The target is a transposase IS200-like domain-containing protein from the DPANN group.

Target sequence: METKYKHYRNSVGNGLRNVQITTKCRYRMMRKERIATYCKVSIEEACKKHKIEIVILKVLPEHSHLMVDIPRTMSDSKLMQILKGLSAFILFRLCPNLRKRYPKGHFWSDGYFCEGVGVNDFEKVYNYIEKQEEHHGLA

Starting nanobody, numbered sequentially along the chain: QWQLVESGGGLVQAGGSLRLSCTASGFPISDYFMGWYRQTAGNEREWVAFILRRGRTNYADSVKGRFTISRDNAKNTVYLQMNSLKPEDTAVYYCAARESSVTGFSWGQGTPVTVSS

This is the structural model for those sequences.
Amino acid sequence: METKYKHYRNSVGNGLRNVQITTKCRYRMMRKERIATYCKVSIEEACKKHKIEIVILKVLPEHSHLMVDIPRTMSDSKLMQILKGLSAFILFRLCPNLRKRYPKGHFWSDGYFCEGVGVNDFEKVYNYIEKQEEHHGLA
Amino acid sequence: QWQLVESGGGLVQAGGSLRLSCTASGFPISDYFMGWYRQTAGNEREWVAFILRRGRTNYADSVKGRFTISRDNAKNTVYLQMNSLKPEDTAVYYCAARESSVTGFSWGQGTPVTVSS
Repeated sequence: METKYKHYRNSVGNGLRNVQITTKCRYRMMRKERIATYCKVSIEEACKKHKIEIVILKVLPEHSHLMVDIPRTMSDSKLMQILKGLSAFILFRLCPNLRKRYPKGHFWSDGYFCEGVGVNDFEKVYNYIEKQEEHHGLA
Repeated sequence: QWQLVESGGGLVQAGGSLRLSCTASGFPISDYFMGWYRQTAGNEREWVAFILRRGRTNYADSVKGRFTISRDNAKNTVYLQMNSLKPEDTAVYYCAARESSVTGFSWGQGTPVTVSS
């Protein structure tokens, strides 16, 4: 898992990941600022609990886009379980009324995007995420 | 209250070196994402280097191989060692710390660096 992304010489491992997760059915639930704030906090708390460092996070109306640095012992599948599963669990605790819209507790869709970020691609990926507008469609 | 104070800027000839320092007060830098940015007149601040809480460093392509970010947690200080300086590196350099959210930064006042040809 380290082939083309291992060109670094510093004290930490090559754990950078470019991640996107999408709301179930691409519902624009996070167009609402209150819901977007709860989602952001829930993702942050899930990452904190598992020592995942968020490099940058954007919450858009129907998806979240982030770059994270994961511990070397963490698999991509475990990362996605935390980002989707644990964050949704925390979200429903913070905003129980969401259960009315998601009675089975599936806030995020099954699909996701997760790829390693090479040292030569860090700036490009970071800048791309940084320039996205979190309230897309609300202006 | 969080405070960042940059120092170490100045005038240097091309090919020379400078070491910038950023001393933090009000929070321990070991717990936070730290970085350096720079800004030239009429332009937006641009990212230069980051050091993550676990110590991973990342550099903009324009400085890779010439600049090194580091920190000394005991002195609560972040450094930027700048070698092989070029006139294009002339800018005001700012230290930044990631606050309570991933979107917020605390900024220092900046330290000017001029690289003469």

All structures and binding outcomes here are computed predictions, with no measurements behind them.

## Candidate 1: F50Y/L52K

My read on F50Y/L52K is a large predicted loss in affinity against the template, meaning the best design so far. In the binder's CDR2, F50 rests against target F122 and Y126, and L52 against target E53 and D69. The variant has no reliable pose, but I suspect that a hydroxyl or a charge is costly to bury here.

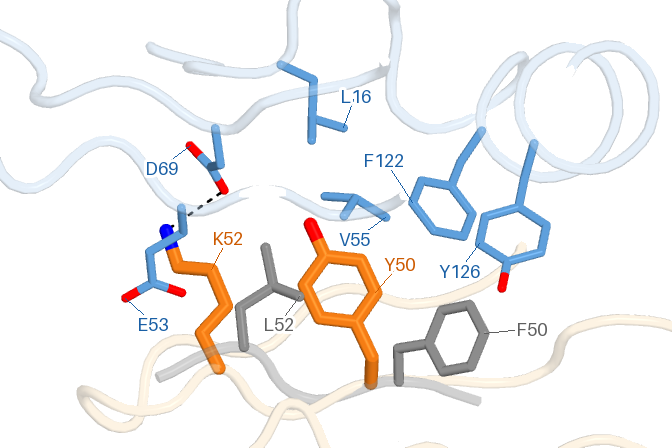
F50Y/L52K near target E53, D69, F122 and Y126, with old side chains gray, new ones orange and target residues blue. The close-ups each come from a single predicted structure, whose polar contacts are dashed; a bond that most other predictions lack is treated as absent in the text.

## Candidate 2: F33H/L52N/R53K

F33H/L52N/R53K is a large predicted loss for binding. In the template, CDR1's F33 covers target V55, and R53 forms a salt bridge with target E53. Two hydrophobic side chains turn polar and the bridging residue changes shape; without a trustworthy pose, any of the three could be responsible.

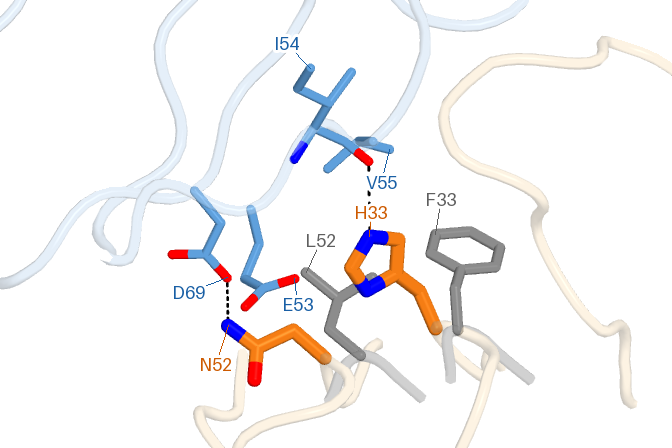
L52N and F33H beside target E53, V55 and D69.

## Candidate 3: F50W/R56K

Carrying F50W/R56K, the modelled complex appears far less stable than the template. Binder R56 lies along target L16 and D69 and hydrogen-bonds to the backbone of target G13. The new contacts are uncertain: tryptophan may be too bulky at position 50, or lysine may replace arginine poorly.

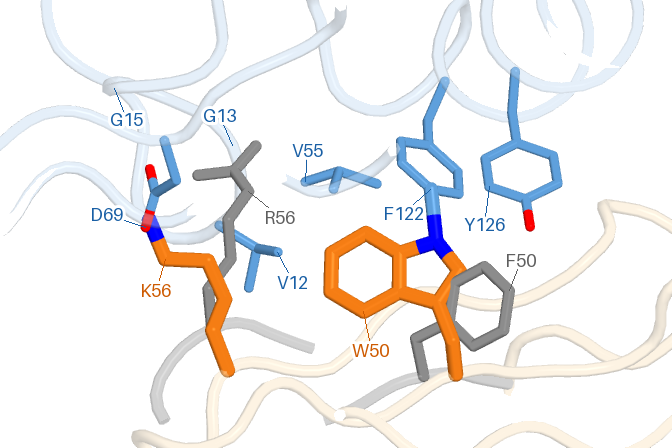
R56K and F50W with target G13, D69, F122 and Y126.

## Candidate 4: N58D

The predicted effect of N58D on binding is negative. Binder N58 sits against target F122, and the variant cannot be placed reliably. Aspartate is nearly the same size as asparagine, so the likely problem is a negative charge beside a hydrophobic surface.

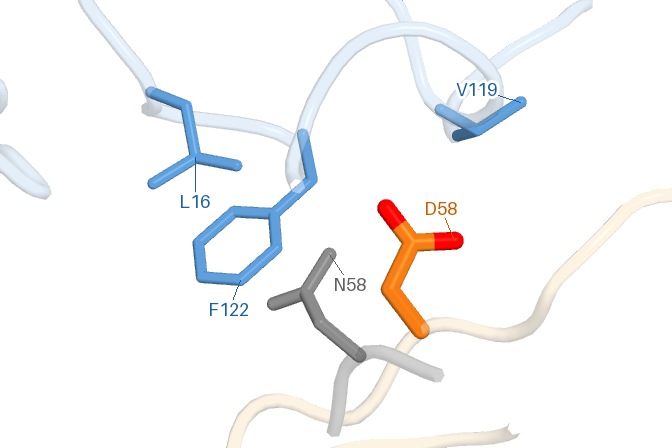
N58D facing target L16, V119 and F122.

## Candidate 5: F50E/R56A

In the predictions, F50E/R56A appears to compromise binding severely. Glutamate replaces the ring that meets target F122 and Y126, while alanine cannot make arginine's hydrogen bond to target G13. No dependable pose emerges, though a carboxylate against two aromatic rings is my first suspect.

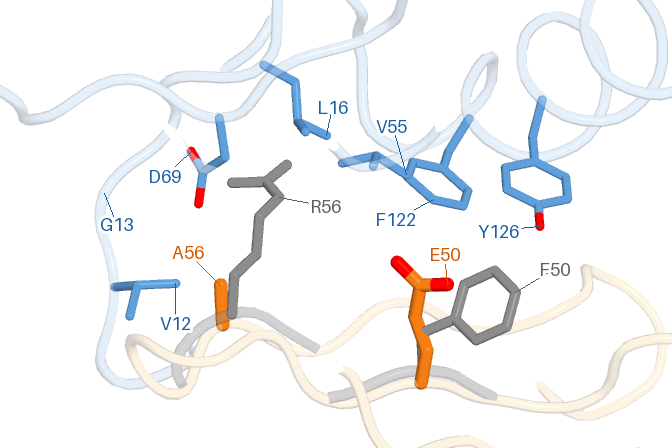
R56A/F50E laid onto the template's pose, near target G13, L16, F122 and Y126.

## Candidate 6: P28T/R56L

I flag P28T/R56L as a predicted affinity gain. Binder position 28 makes no consistent contact before or after. L56 gives up arginine's contacts with target G13 and D69 but stays against target L16. Leucine plausibly suits that hydrophobic neighbour better, although an indirect contribution from T28 is possible. Both mutations enter the template.

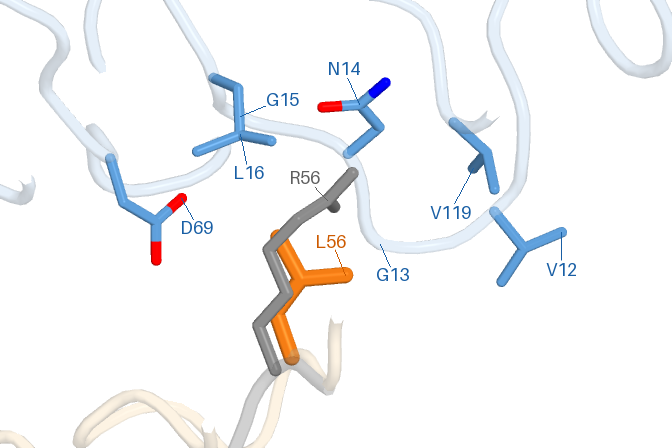
R56L among target G13, N14, L16 and D69.

## Candidate 7: Y32D/R98H

My read on Y32D/R98H is a steep drop in predicted affinity. Binder Y32 only grazes target E53, whereas R98 in CDR3 hydrogen-bonds to the backbone of target I54 and V55. The variant's placement is unclear, but histidine is probably too short for those bonds, and aspartate may repel E53.

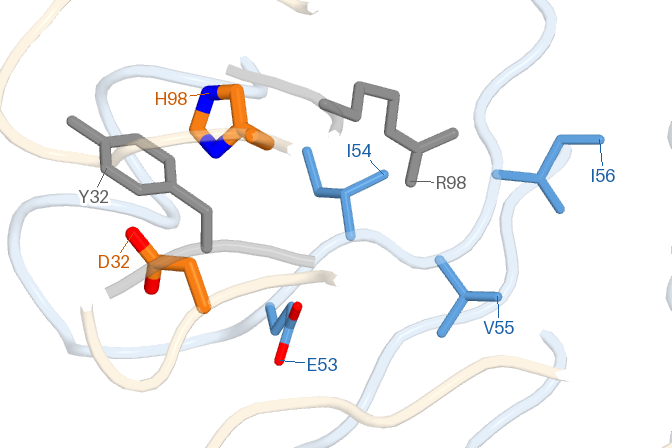
R98H/Y32D laid onto the template's pose, beside target E53, I54 and V55.

## Candidate 8: R54F/N58I

R54F/N58I is a predicted loss for binding. Binder R54 forms a salt bridge with target D69, bonds to the backbone of target I70 and leans on target P71. F54 trades all that for packing against target K51, and binder R53 loses its bridge to target E53. Since I58 still meets target F122, I lean toward R54F as the cause.

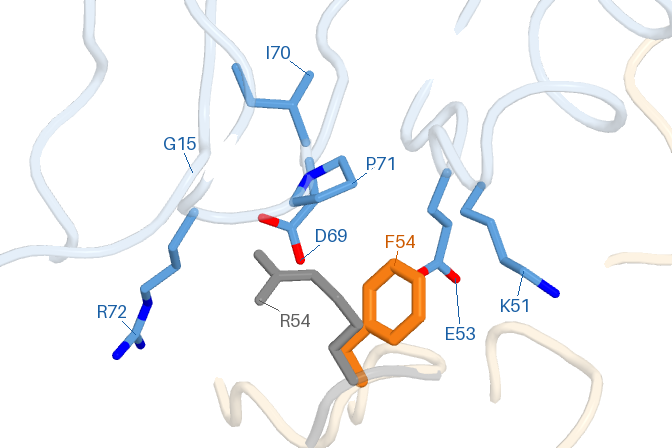
R54F with target K51, E53, D69, I70 and P71.

## Candidate 9: F50W/L56V

With F50W/L56V, the computed complex looks much less stable than the template. The mutations alter the residues facing target F122, Y126 and L16, and no convincing pose results. Tryptophan at 50 has now fared badly twice, which suggests crowding, though neither candidate isolates it.

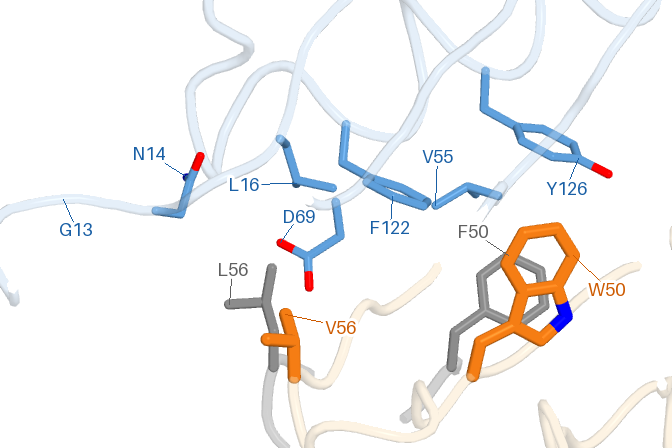
F50W/L56V near target L16, F122 and Y126.

## Candidate 10: L52I/R98M

The expected effect of L52I/R98M on binding is strongly negative. Binder L52 fits against target E53, V55 and D69, where isoleucine's different branching may sit awkwardly. The new geometry is unresolved, but methionine's side chain cannot donate R98's hydrogen bonds to the target backbone.

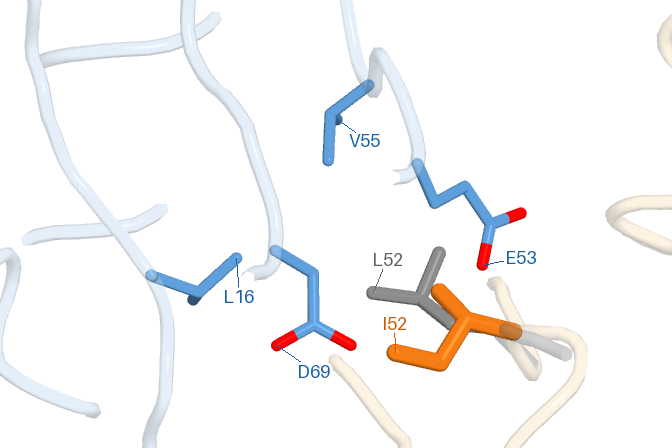
L52I laid onto the template's pose, by target E53, V55 and D69.

## Candidate 11: F33K/L56F/S101D

As modelled, F33K/L56F/S101D appears to weaken binding greatly. In the template, F33 and L56 cover target V55 and L16, while S101 touches target L57 and bonds through its backbone to target E44. Lacking a credible pose, I can only suggest lysine against valine, crowding at 56, or repulsion between aspartate and E44.

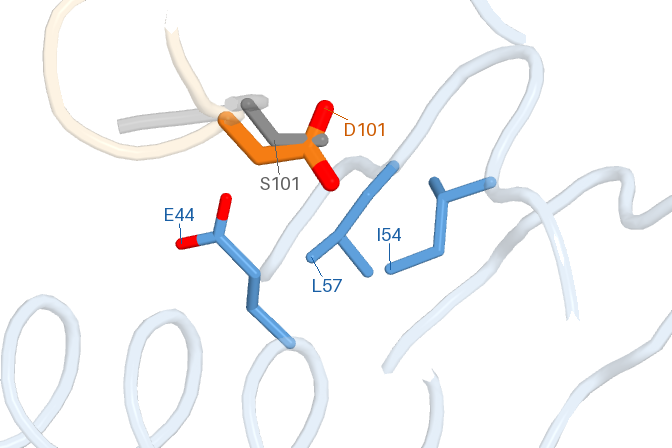
S101D beside target E44, I54 and L57.

## Candidate 12: Y32R/F50L/L56D

I flag Y32R/F50L/L56D as a large predicted affinity loss. The light touch of binder Y32 on target E53 explains little, and the variant finds no settled pose. Leucine may cover target F122 and Y126 less well than phenylalanine, and aspartate would bring charge up to target L16.

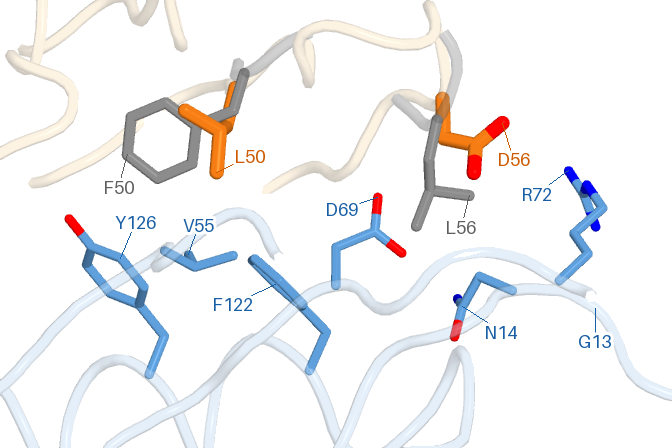
L56D and F50L with target N14, D69, F122 and Y126.

## Candidate 13: R54M/L56N/S101K

My read on R54M/L56N/S101K is lower predicted affinity. The binder adopts a different pose, with M54 against target K51 and E53, N56 hydrogen-bonded to target D69, and K101 without a lasting partner. These contacts apparently do not repay the lost salt bridge to D69 and the lost packing on target L16 and L57.

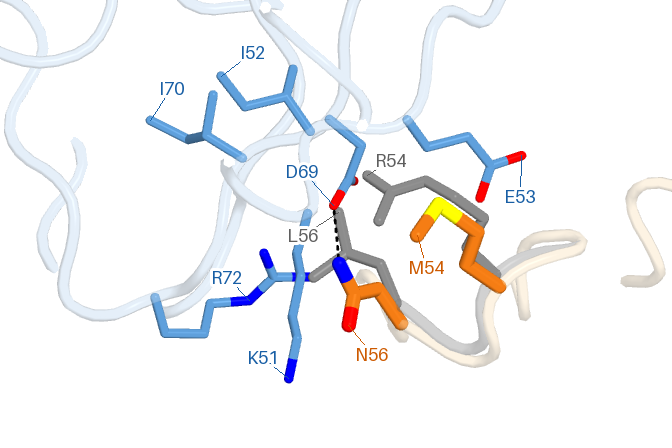
R54M and L56N near target K51, E53 and D69, with the old binder laid onto the new pose.

## Candidate 14: N58F

N58F is a predicted gain for binding. Where asparagine meets only target F122, phenylalanine also reaches target L16, although binder L56 loses its own contact there. Set beside N58D, this single mutation suggests that the patch prefers a hydrophobic partner. F58 joins the template.

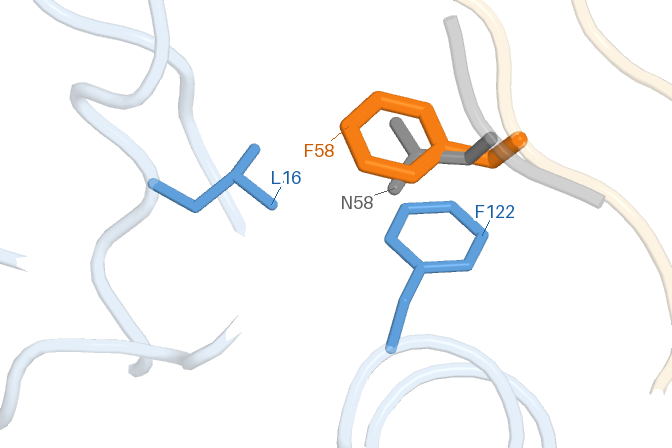
N58F with target L16 and F122.

## Candidate 15: F58L/V102S/G104T

Carrying F58L/V102S/G104T, the modelled complex appears more stable than the template. L58 keeps target L16 and F122 and adds V119. In CDR3, V102's packing on target K40 gives way to glancing contacts, S102 with target E44 and I54, and T104 with K40.

Elsewhere, binder L56 regains target L16, and binder F33 picks up target E53. Binder R53 exchanges its salt bridge and packing with E53 for a hydrogen bond to the backbone of target K51, while binder S101 loses its bond to target E44. A better fit at 58 is plausible, but the mutations arrive together, and all three are carried forward.

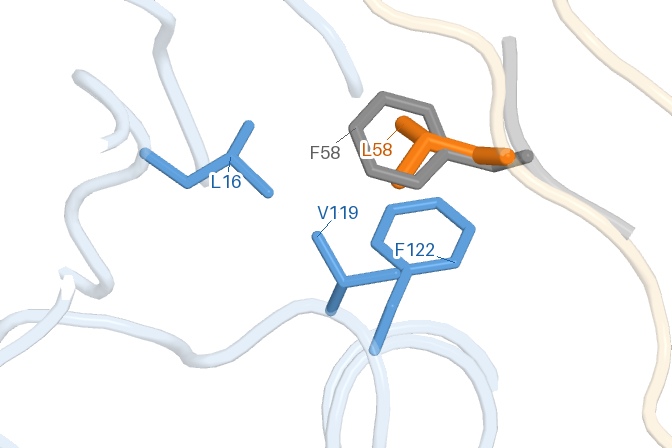
F58L against target L16, V119 and F122.

## Candidate 16: S102V

The predicted effect of S102V on binding is about neutral. Serine brushes target E44 and I54, and the restored valine brushes only E44. The previous gain therefore probably owes more to F58L, G104T or both. The template keeps S102.

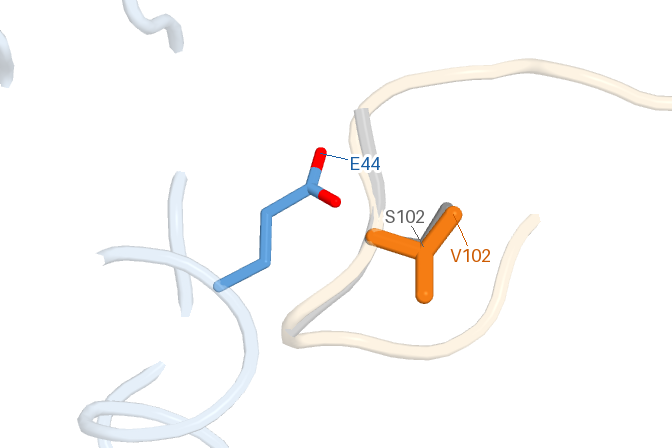
S102V next to target E44.

## What the target wants

The best design is candidate 15, which carries P28T/R56L/N58L/V102S/G104T and is predicted to bind far better than the start, with a confidently modelled interface.

Final sequence: QWQLVESGGGLVQAGGSLRLSCTASGFTISDYFMGWYRQTAGNEREWVAFILRRGLTLYADSVKGRFTISRDNAKNTVYLQMNSLKPEDTAVYYCAARESSSTTFSWGQGTPVTVSS

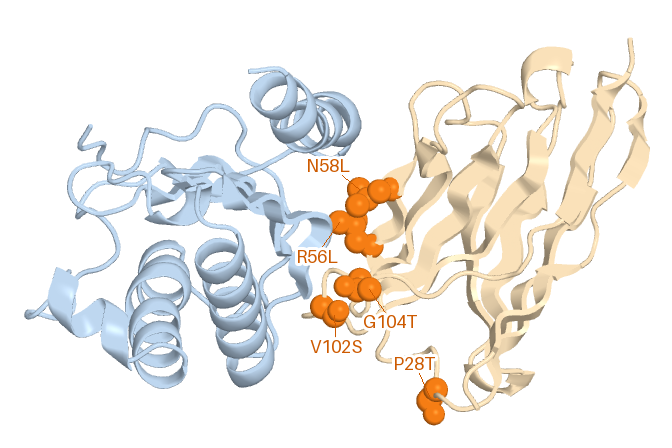
The final complex, with the target pale blue, the binder pale orange and side chains that differ from the start as orange spheres.

The predictions favor hydrophobic cover for target L16, V119, F122 and Y126. The binder supplies it with framework W47, phenylalanine at 50, and leucines at 56 and 58. The evidence is cleanest at 58, where phenylalanine alone helps and aspartate alone hurts. Binder F33 and L52 extend this packing over target E53 and V55.

Around that core, the models favor arginine at binder 54, pairing with target D69, and at 98, reaching the backbone of target I54 and V55. Binder R53, S100 and T103 add hydrogen bonds, the last to target K40 and E44, while position 102 accepts serine or valine.

The predictions argue against charged or polar replacements at binder 33, 50 and 52, resizing F50, placing acids at 56 or 58, and removing R54 or R98. Except at 58, those warnings rest on combined mutations, so each residue's share remains an inference.